Designing a minibinder against an Anopheles thyroglobulin type-1 domain

The surface the binder covers spans a helix, short strands and several loops, mixing charged side chains with hydrophobic ones. It belongs to a thyroglobulin type-1 domain-containing protein from Anopheles.

Target sequence: FDRDICQPDGYYDRIQLHPTGGYRYCSDKDGAPIEDYRAPLGSRLAASMNCKCARARKLLIDSKSLEIPECCPNGNYKRLACRRGECYCVDEDGAQVSIERPEKDKQNLPCYNDGDYCPLT

Starting minibinder: SYMNPQDLLAAYLEDNPGKKIEKVTAKDLYDYGQKTYGKDPKFKFKSDKERKKYYEKEFKDLYKSMGYTNFKSKIN

The two are predicted to dock like this:
């Protein structure tokens, strides 16, 4: 356990355990669940879970933003993001890691797939 | 790397839990993004001046969409 990583002691961790339900879920800074972002214990979704997208989504919805991210079922950012007709690949933080292409050309992106850009269970 | 203004704002506030969203400035977000994510992908901006002007507009539009009219959009 690293004290530097736990500096938000007055805030809840993004990822919480539901012991009787057998899943982890995303929580806001007050410890409340964010929508239905969750992953079964032992799944690939739970293994990669960071809930960064869920936290951003909660903040932006509460702030009445017109641009709200879509997240994976486990609350992570999807590997591909599209905005204002441009698409690009992102890392775990949602930061762009490829050049952008027009949405009609997204099949040319290195992260393109037929799925939902989230880990499979 | 480039980050959507809305996602950058969320990341900034996560790392600055005492900061009120209405008190954040474009300079705050720009400096955080440059420190944390570095320069955008190849060919996105040809100069720091061009990058700053782009982000000034993006952050201004974001805050306007959230209903704030007094947002400090100059990065300088």
């Amino acid at each position: 356990f690293d004290r530097d990583i736990c500096q938000p002691d007055g805030y809840y961790d993004r990822i919480q355990l539901h012991p009787t339900g057998g899943y982890r879920y995303c929580s806001d800074k007050d410890g409340a669940p964010i929508e239905d972002y969750r992953a079964p214990l032992g799944s690939r979704l739970a293994a990669s879970m960071n809930c960064k997208c869920a936290r951003a989504r909660k903040l932006l919805i509460d702030s009445k933003s017109l641009e709200i991210p879509e997240c994976c079922p486990n609350g992570n950012y999807k590997r591909l993001a599209c905005r204002r007709g441009e698409c690009y690949c992102v890392d775990e933080d949602g930061a762009q890691v490829s050049i952008e292409r027009p949405e009609k050309d997204k099949q040319n992106l290195p992260c393109y797939n037929d799925g939902d850009y989230c880990p499979l269970t | 790397s480039y980050m959507n203004p809305q996602d950058l704002l969320a990341a900034y506030l996560e790392d600055n839990p005492g900061k009120k969203i209405e008190k954040v400035t474009a300079k705050d977000l720009y400096d955080y993004g440059q420190k944390t994510y570095g320069k955008d992908p190849k060919f996105k901006f040809k100069s720091d001046k061009e990058r700053k002007k782009y982000y000034e507009k993006e952050f201004k539009d974001l805050y306007k969409s959230m209903g704030y009219t007094n947002f400090k959009s100059k990065i300088n």

All structures and outcomes here are computed, and none has been tested in the laboratory. Each candidate carries one or more replacements in the binder and is compared with the reference, the best design up to that point.

1. Binder Lys44, in a loop, forms a salt bridge with target Glu100. Is Lys44Glu predicted to enhance affinity, reduce it or leave it unchanged? Result: Predicted to reduce it. The candidate has no reliable binding pose and is set aside. Reversing the charge probably turns attraction to Glu100 into repulsion.

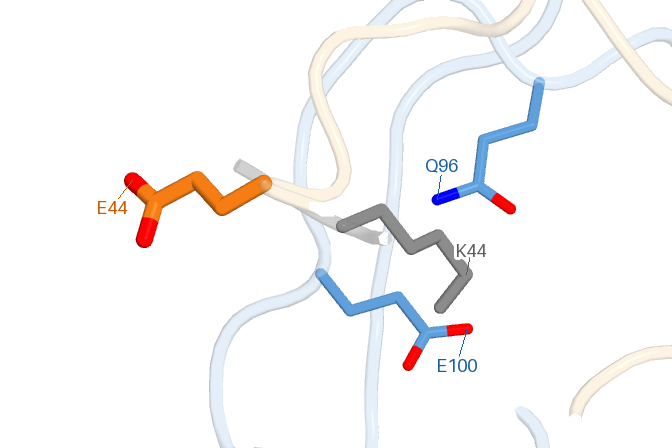
Lys44Glu near target Gln96 and Glu100, with the old side chain gray, the new one orange and target residues blue. Throughout, dashed lines are the polar contacts of just the one model drawn; the text counts only contacts that most of the models share.

2. Binder Leu62, in the third helix, only grazes target Ser65. Is the Leu62Lys variant a stronger binder? Result: No, it is predicted to be far weaker, and its placement on the target is uncertain. So slight a contact hardly explains this. Leucine may instead support the binder's own packing, a role that suits charged lysine poorly.

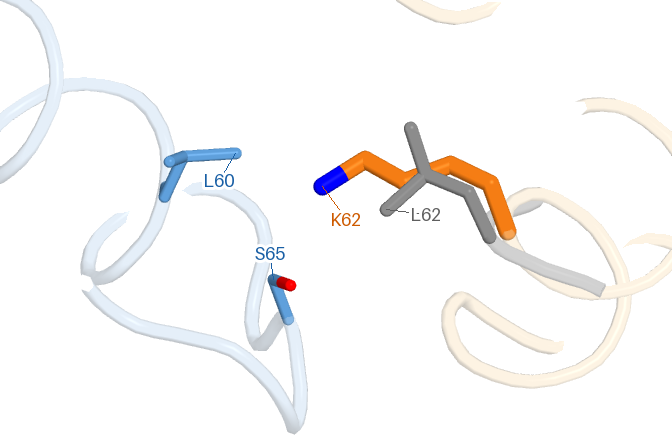
Leu62Lys overlaid on the reference pose, with target Leu60 and Ser65.

3. Binder Met3, in the loop before the first helix, rests against target Gly94 and Ala95. Does the Met3Phe variant hold on more tightly? Result: Seemingly not; its predicted grip loosens greatly, and no dependable pose emerges. A rigid ring may fit these small residues less well than flexible methionine does.

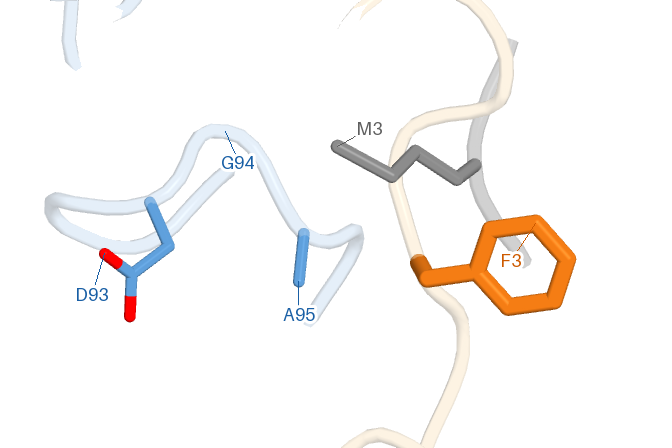
Met3Phe beside target Asp93, Gly94 and Ala95.

4. Binder Pro5, at the start of the first helix, lies against target Arg83. How would you classify the effect of Pro5Ile on affinity? Result: Strongly affinity-reducing in the prediction, with no convincing docked arrangement. Proline restricts the backbone and often suits a helix's first turn, so isoleucine may position this segment less well.

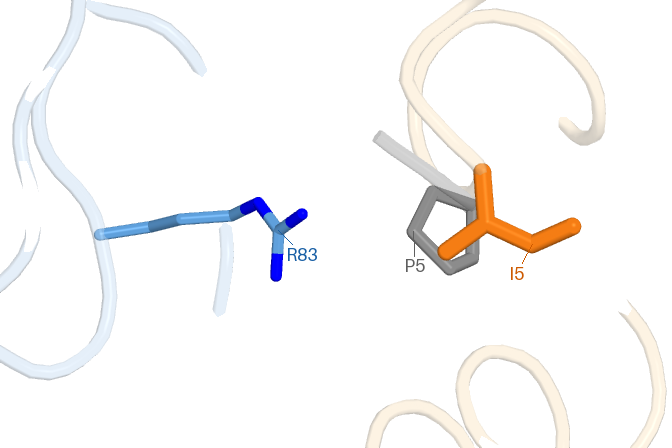
Pro5Ile next to target Arg83.

5. Binder Pro17, in the loop after the first helix, packs against target Tyr11 and hydrogen-bonds to it through the backbone. Which way does Pro17Leu move affinity, if at all? Result: Sharply down, as modelled, leaving the pose unresolved. Leucine is also hydrophobic, but it probably cannot hold the turn or meet the tyrosine ring as proline does.

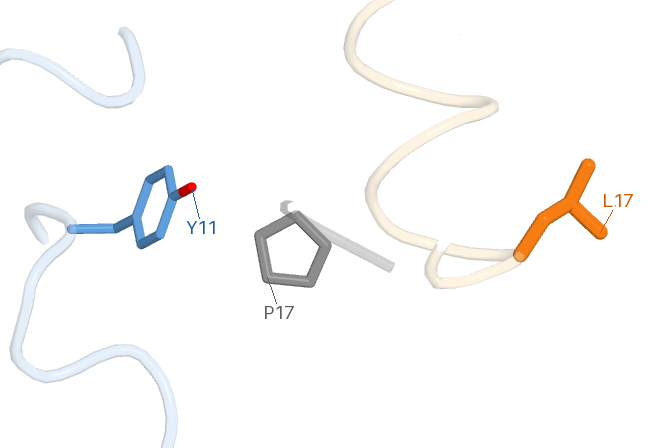
Pro17Leu superimposed on the reference pose, with target Tyr11.

6. Binder Tyr54, in the third helix, makes only marginal contact with target Arg83. Is the Tyr54His variant a stronger binder? Result: Yes, it is predicted to be stronger, and it becomes the reference. His54 has no persistent contact with the target. Elsewhere, binder Lys44 gains a hydrogen bond to target Gln96, while Met3 loses contact with target Gly94 and Pro17 loses its hydrogen bond to target Tyr11. These shifts do not clearly explain the gain; the smaller ring may let the binder settle differently.

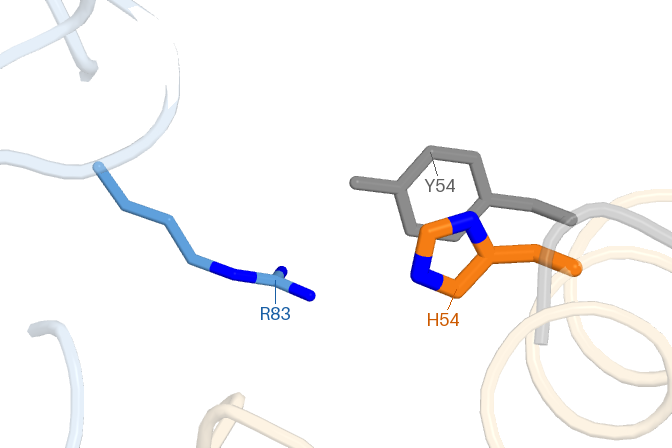
Tyr54His near target Arg83.

7. Binder Asn4, just before the first helix, hydrogen-bonds to target Arg83 and Tyr88 and leans on Arg83. Binder Gln6, within that helix, touches target Leu60. Does the Asn4Tyr + Gln6Arg variant hold on more tightly? Result: Seemingly not; its predicted grip loosens, and neither replacement is kept. Tyr4 packs against target Arg83 and Tyr88, but its hydrogen bond now goes to Glu100. Arg6 reaches target Leu60, Glu67 and Pro69. Binder Leu13 gains a backbone hydrogen bond to target Lys29, and Pro5 leaves target Arg83. Lost hydrogen bonds or added positive charge near Arg83 could be responsible, but the two replacements cannot be judged separately.

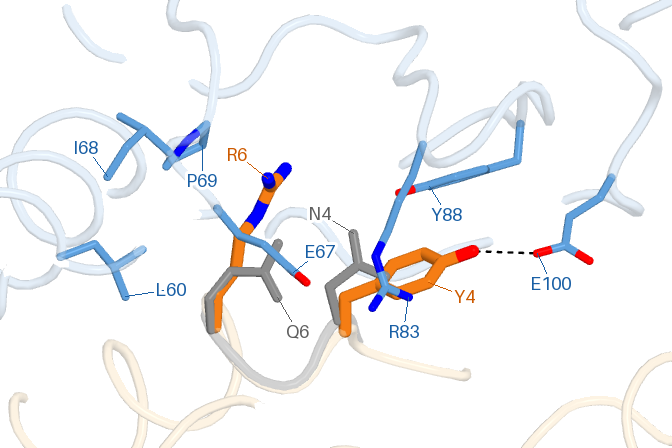
Asn4Tyr + Gln6Arg among target Leu60, Glu67, Pro69, Arg83, Tyr88 and Glu100.

8. Binder Glu58, in the third helix, forms salt bridges with target Arg83 and Arg84. Would you class Glu58Lys as affinity-enhancing, affinity-reducing or neutral? Result: Predicted to be strongly affinity-reducing, with no trustworthy pose. A lysine facing these arginines is likely to be repelled.

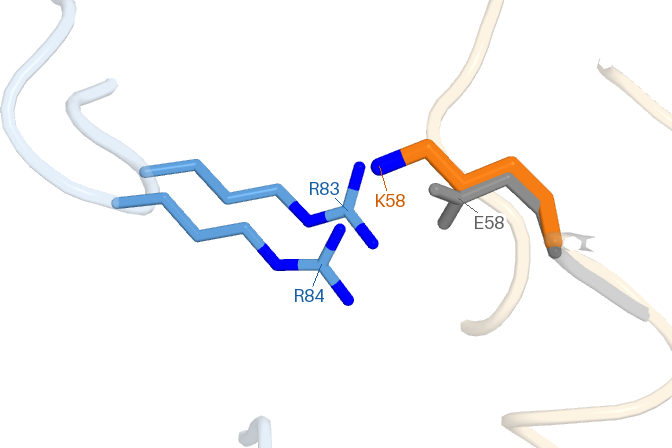
Glu58Lys laid over the reference pose, with target Arg83 and Arg84.

9. Binder Glu14, in the first helix, forms salt bridges with target Arg14 and Arg55. What does Glu14Gln do to affinity? Result: It greatly reduces computed affinity. Gln14 still lies against target Arg55, but the salt bridges disappear, as does the hydrogen bond from binder Lys44 to target Gln96. Glutamine has nearly the shape of glutamate, which suggests that the negative charge is what matters.

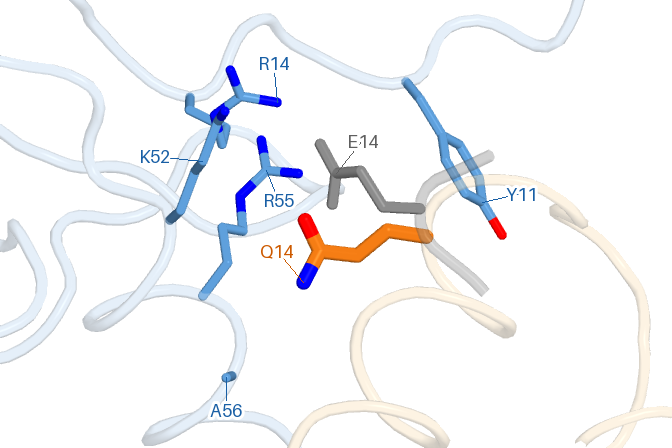
Glu14Gln with nearby target residues including Arg14, Lys52 and Arg55.

10. Binder Leu62 still just brushes target Ser65. Is the Leu62Met variant a stronger binder? Result: No, it is modelled as much weaker. Met62 makes no lasting target contact, although binder Gln6 now touches target Glu67. The contacts leave the loss unexplained. Since both lysine and hydrophobic methionine fare badly, leucine's branched shape may matter within the binder.

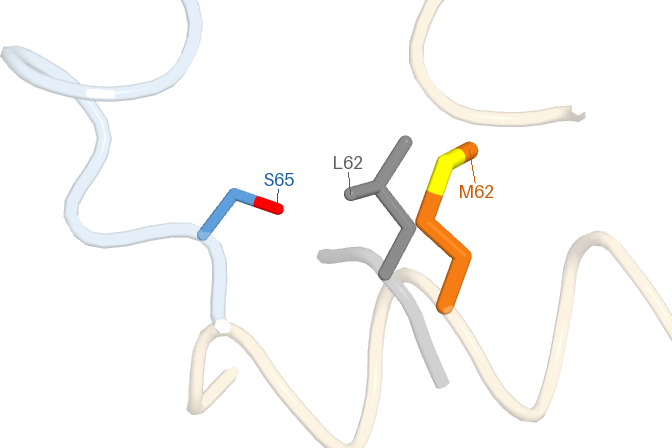
Leu62Met near target Ser65.

11. Binder Gln6 sits against Leu60 in the target's helix. Does the Gln6Glu variant hold on more tightly? Result: Seemingly yes; predicted binding improves, and this candidate becomes the reference. Glu6 keeps the Leu60 contact and forms salt bridges with target Arg83 and Arg84, while binder Asp7 also pairs with Arg83. Binder Glu58 gives up its bridges to those arginines, and Pro5 loses contact with Arg83. Glu6 also touches the like-charged target Glu67, but attraction to the arginines appears to outweigh that cost.

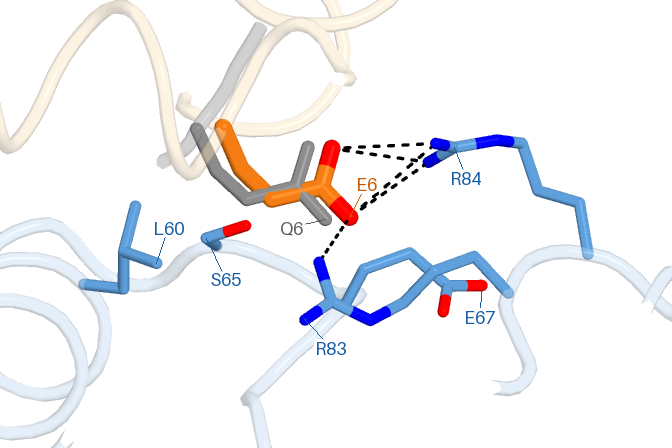
Gln6Glu among target Leu60, Ser65, Glu67, Arg83 and Arg84.

12. Binder Met66, in the third helix, nestles against target Ser65. How should Met66Ser be classified for affinity? Result: Strongly affinity-reducing by prediction, and the binder cannot be placed with confidence. Serine is probably too short and polar to supply methionine's packing against this loop.

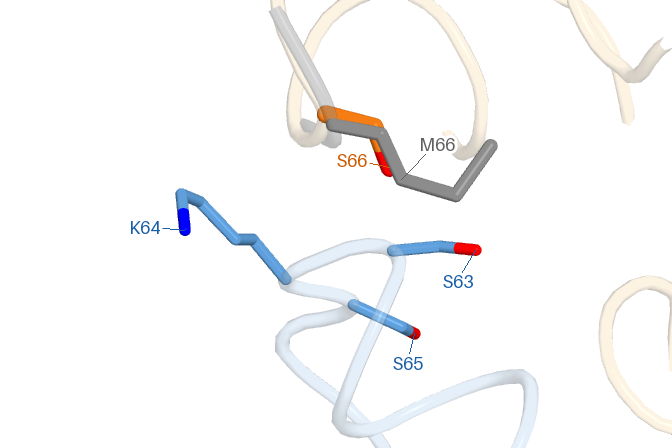
Met66Ser overlaid on the reference pose, with target Ser63, Lys64 and Ser65.

13. In the current reference, binder Pro17 touches target Asp9 and Tyr11. In this setting, does Pro17Leu raise affinity, lower it or make no difference? Result: It lowers predicted affinity steeply, again without a reliable pose. The same outcome in two backgrounds supports the inference that this loop needs proline's shape.

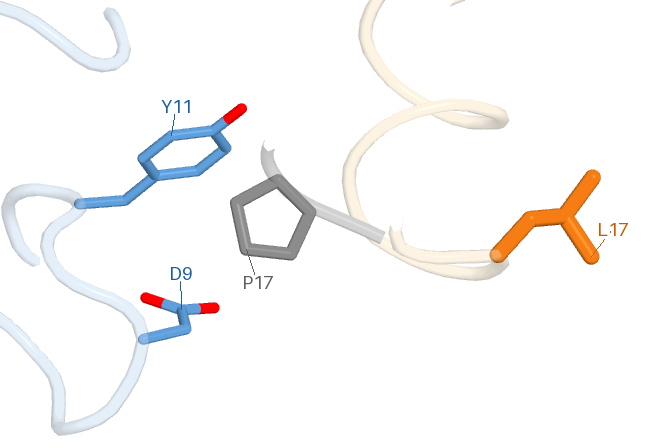
Pro17Leu superimposed on the reference pose, with target Asp9 and Tyr11.

14. Binder Met3 now lies along target Asp93, Gly94 and Ala95. Is the Met3Leu variant a stronger binder? Result: No, it is expected to be far weaker. Leu3 retains Gly94 and Ala95 but loses Asp93, while binder Pro41 gains contact with target Gln96. Taken with the phenylalanine result, this suggests that a long, unbranched side chain follows this target loop best.

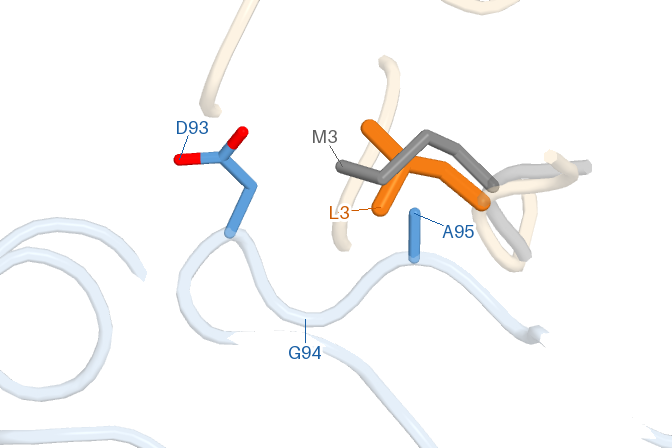
Met3Leu beside target Asp93, Gly94 and Ala95.

15. Binder Asp7, in the first helix, packs against and hydrogen-bonds to target Tyr77, and forms a salt bridge with target Arg83. Binder Tyr37, in the second helix, touches target Asp93. Does the Asp7Gln + Tyr37Phe variant hold on more tightly? Result: Seemingly yes; its predicted grip tightens, and both replacements enter the reference. Gln7 stays against Tyr77 but trades the old polar contacts for a hydrogen bond to the backbone of target Gly94. Phe37 still touches Asp93. Target Arg84 switches from binder Glu6 back to Glu58, and binder Pro17 meets target Lys29. A neutral amide may ease the crowding of negative charge beside Glu6, though neither replacement can be credited alone.

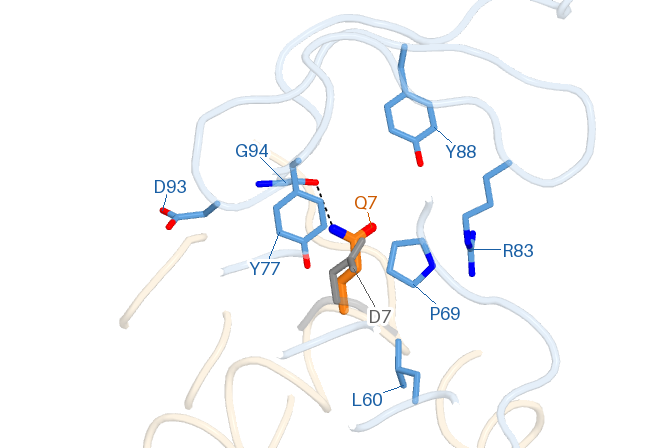
Asp7Gln among target residues including Tyr77, Arg83, Tyr88 and Gly94.

16. Binder Tyr2, in the opening loop, shares a backbone-to-backbone hydrogen bond with target Gln96. Is Tyr2Phe affinity-enhancing, affinity-reducing or neutral? Result: Strongly affinity-reducing, as computed, so it is not kept. The backbone bond survives. Binder Asn4 gains a hydrogen bond to target Tyr88 and Glu58 a salt bridge with target Arg83, while Pro17 leaves target Lys29. These changes do not account for so large a drop, and any role of the missing hydroxyl remains unclear.

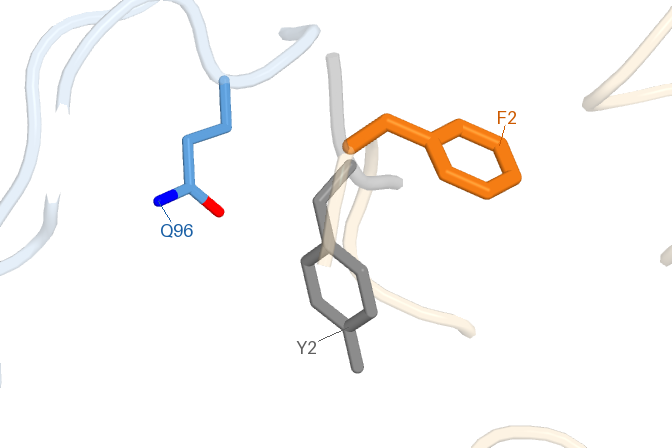
Tyr2Phe next to target Gln96.

The best design is candidate 15, carrying Gln6Glu + Asp7Gln + Tyr37Phe + Tyr54His. It is predicted to bind far better than the starting design, and its interface is modelled with confidence.

Final sequence: SYMNPEQLLAAYLEDNPGKKIEKVTAKDLYDYGQKTFGKDPKFKFKSDKERKKHYEKEFKDLYKSMGYTNFKSKIN

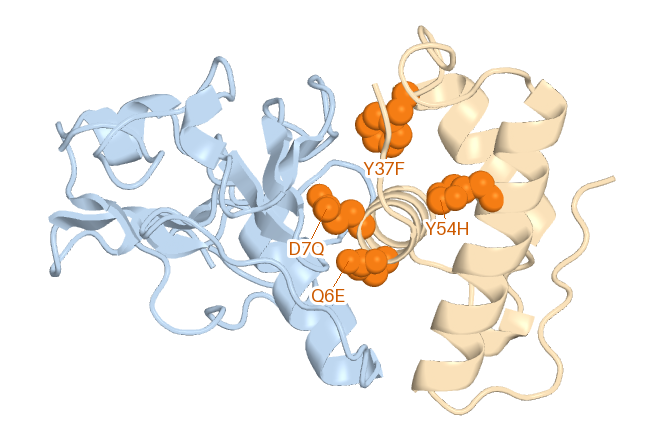
The whole final complex, with the target pale blue, the binder pale orange and side chains that differ from the start as orange spheres.

What does this target want from a binder? The predictions favor complementary charges: glutamate at binder position 14 for target Arg14, Lys29 and Arg55, glutamates at 6 and 58 for target Arg83 and Arg84, and lysine at 44 for target Glu100.

Around these, they favor close-fitting nonpolar side chains: Met3 on target Ala95, Pro17 on target Tyr11 and Lys29, and Met66 on target Ser63 and Ser65. Binder Ala10 and Leu13 cover target Ala56 and Leu59, and binder Phe43 covers target Gln96, Ser98 and Ile99, though these positions are never varied. Gln7 and Phe37 are favored as a pair. Tyr2, Pro5, His54 and Leu62 are also preferred, for reasons their target contacts do not settle.

The predictions argue against reversing the charge at binder positions 44 or 58, neutralising 14, shortening 66 to serine or replacing either tested proline. They also warn against assuming that a similar side chain will do, since Met3Leu, Leu62Met and Tyr2Phe each bring a large predicted loss.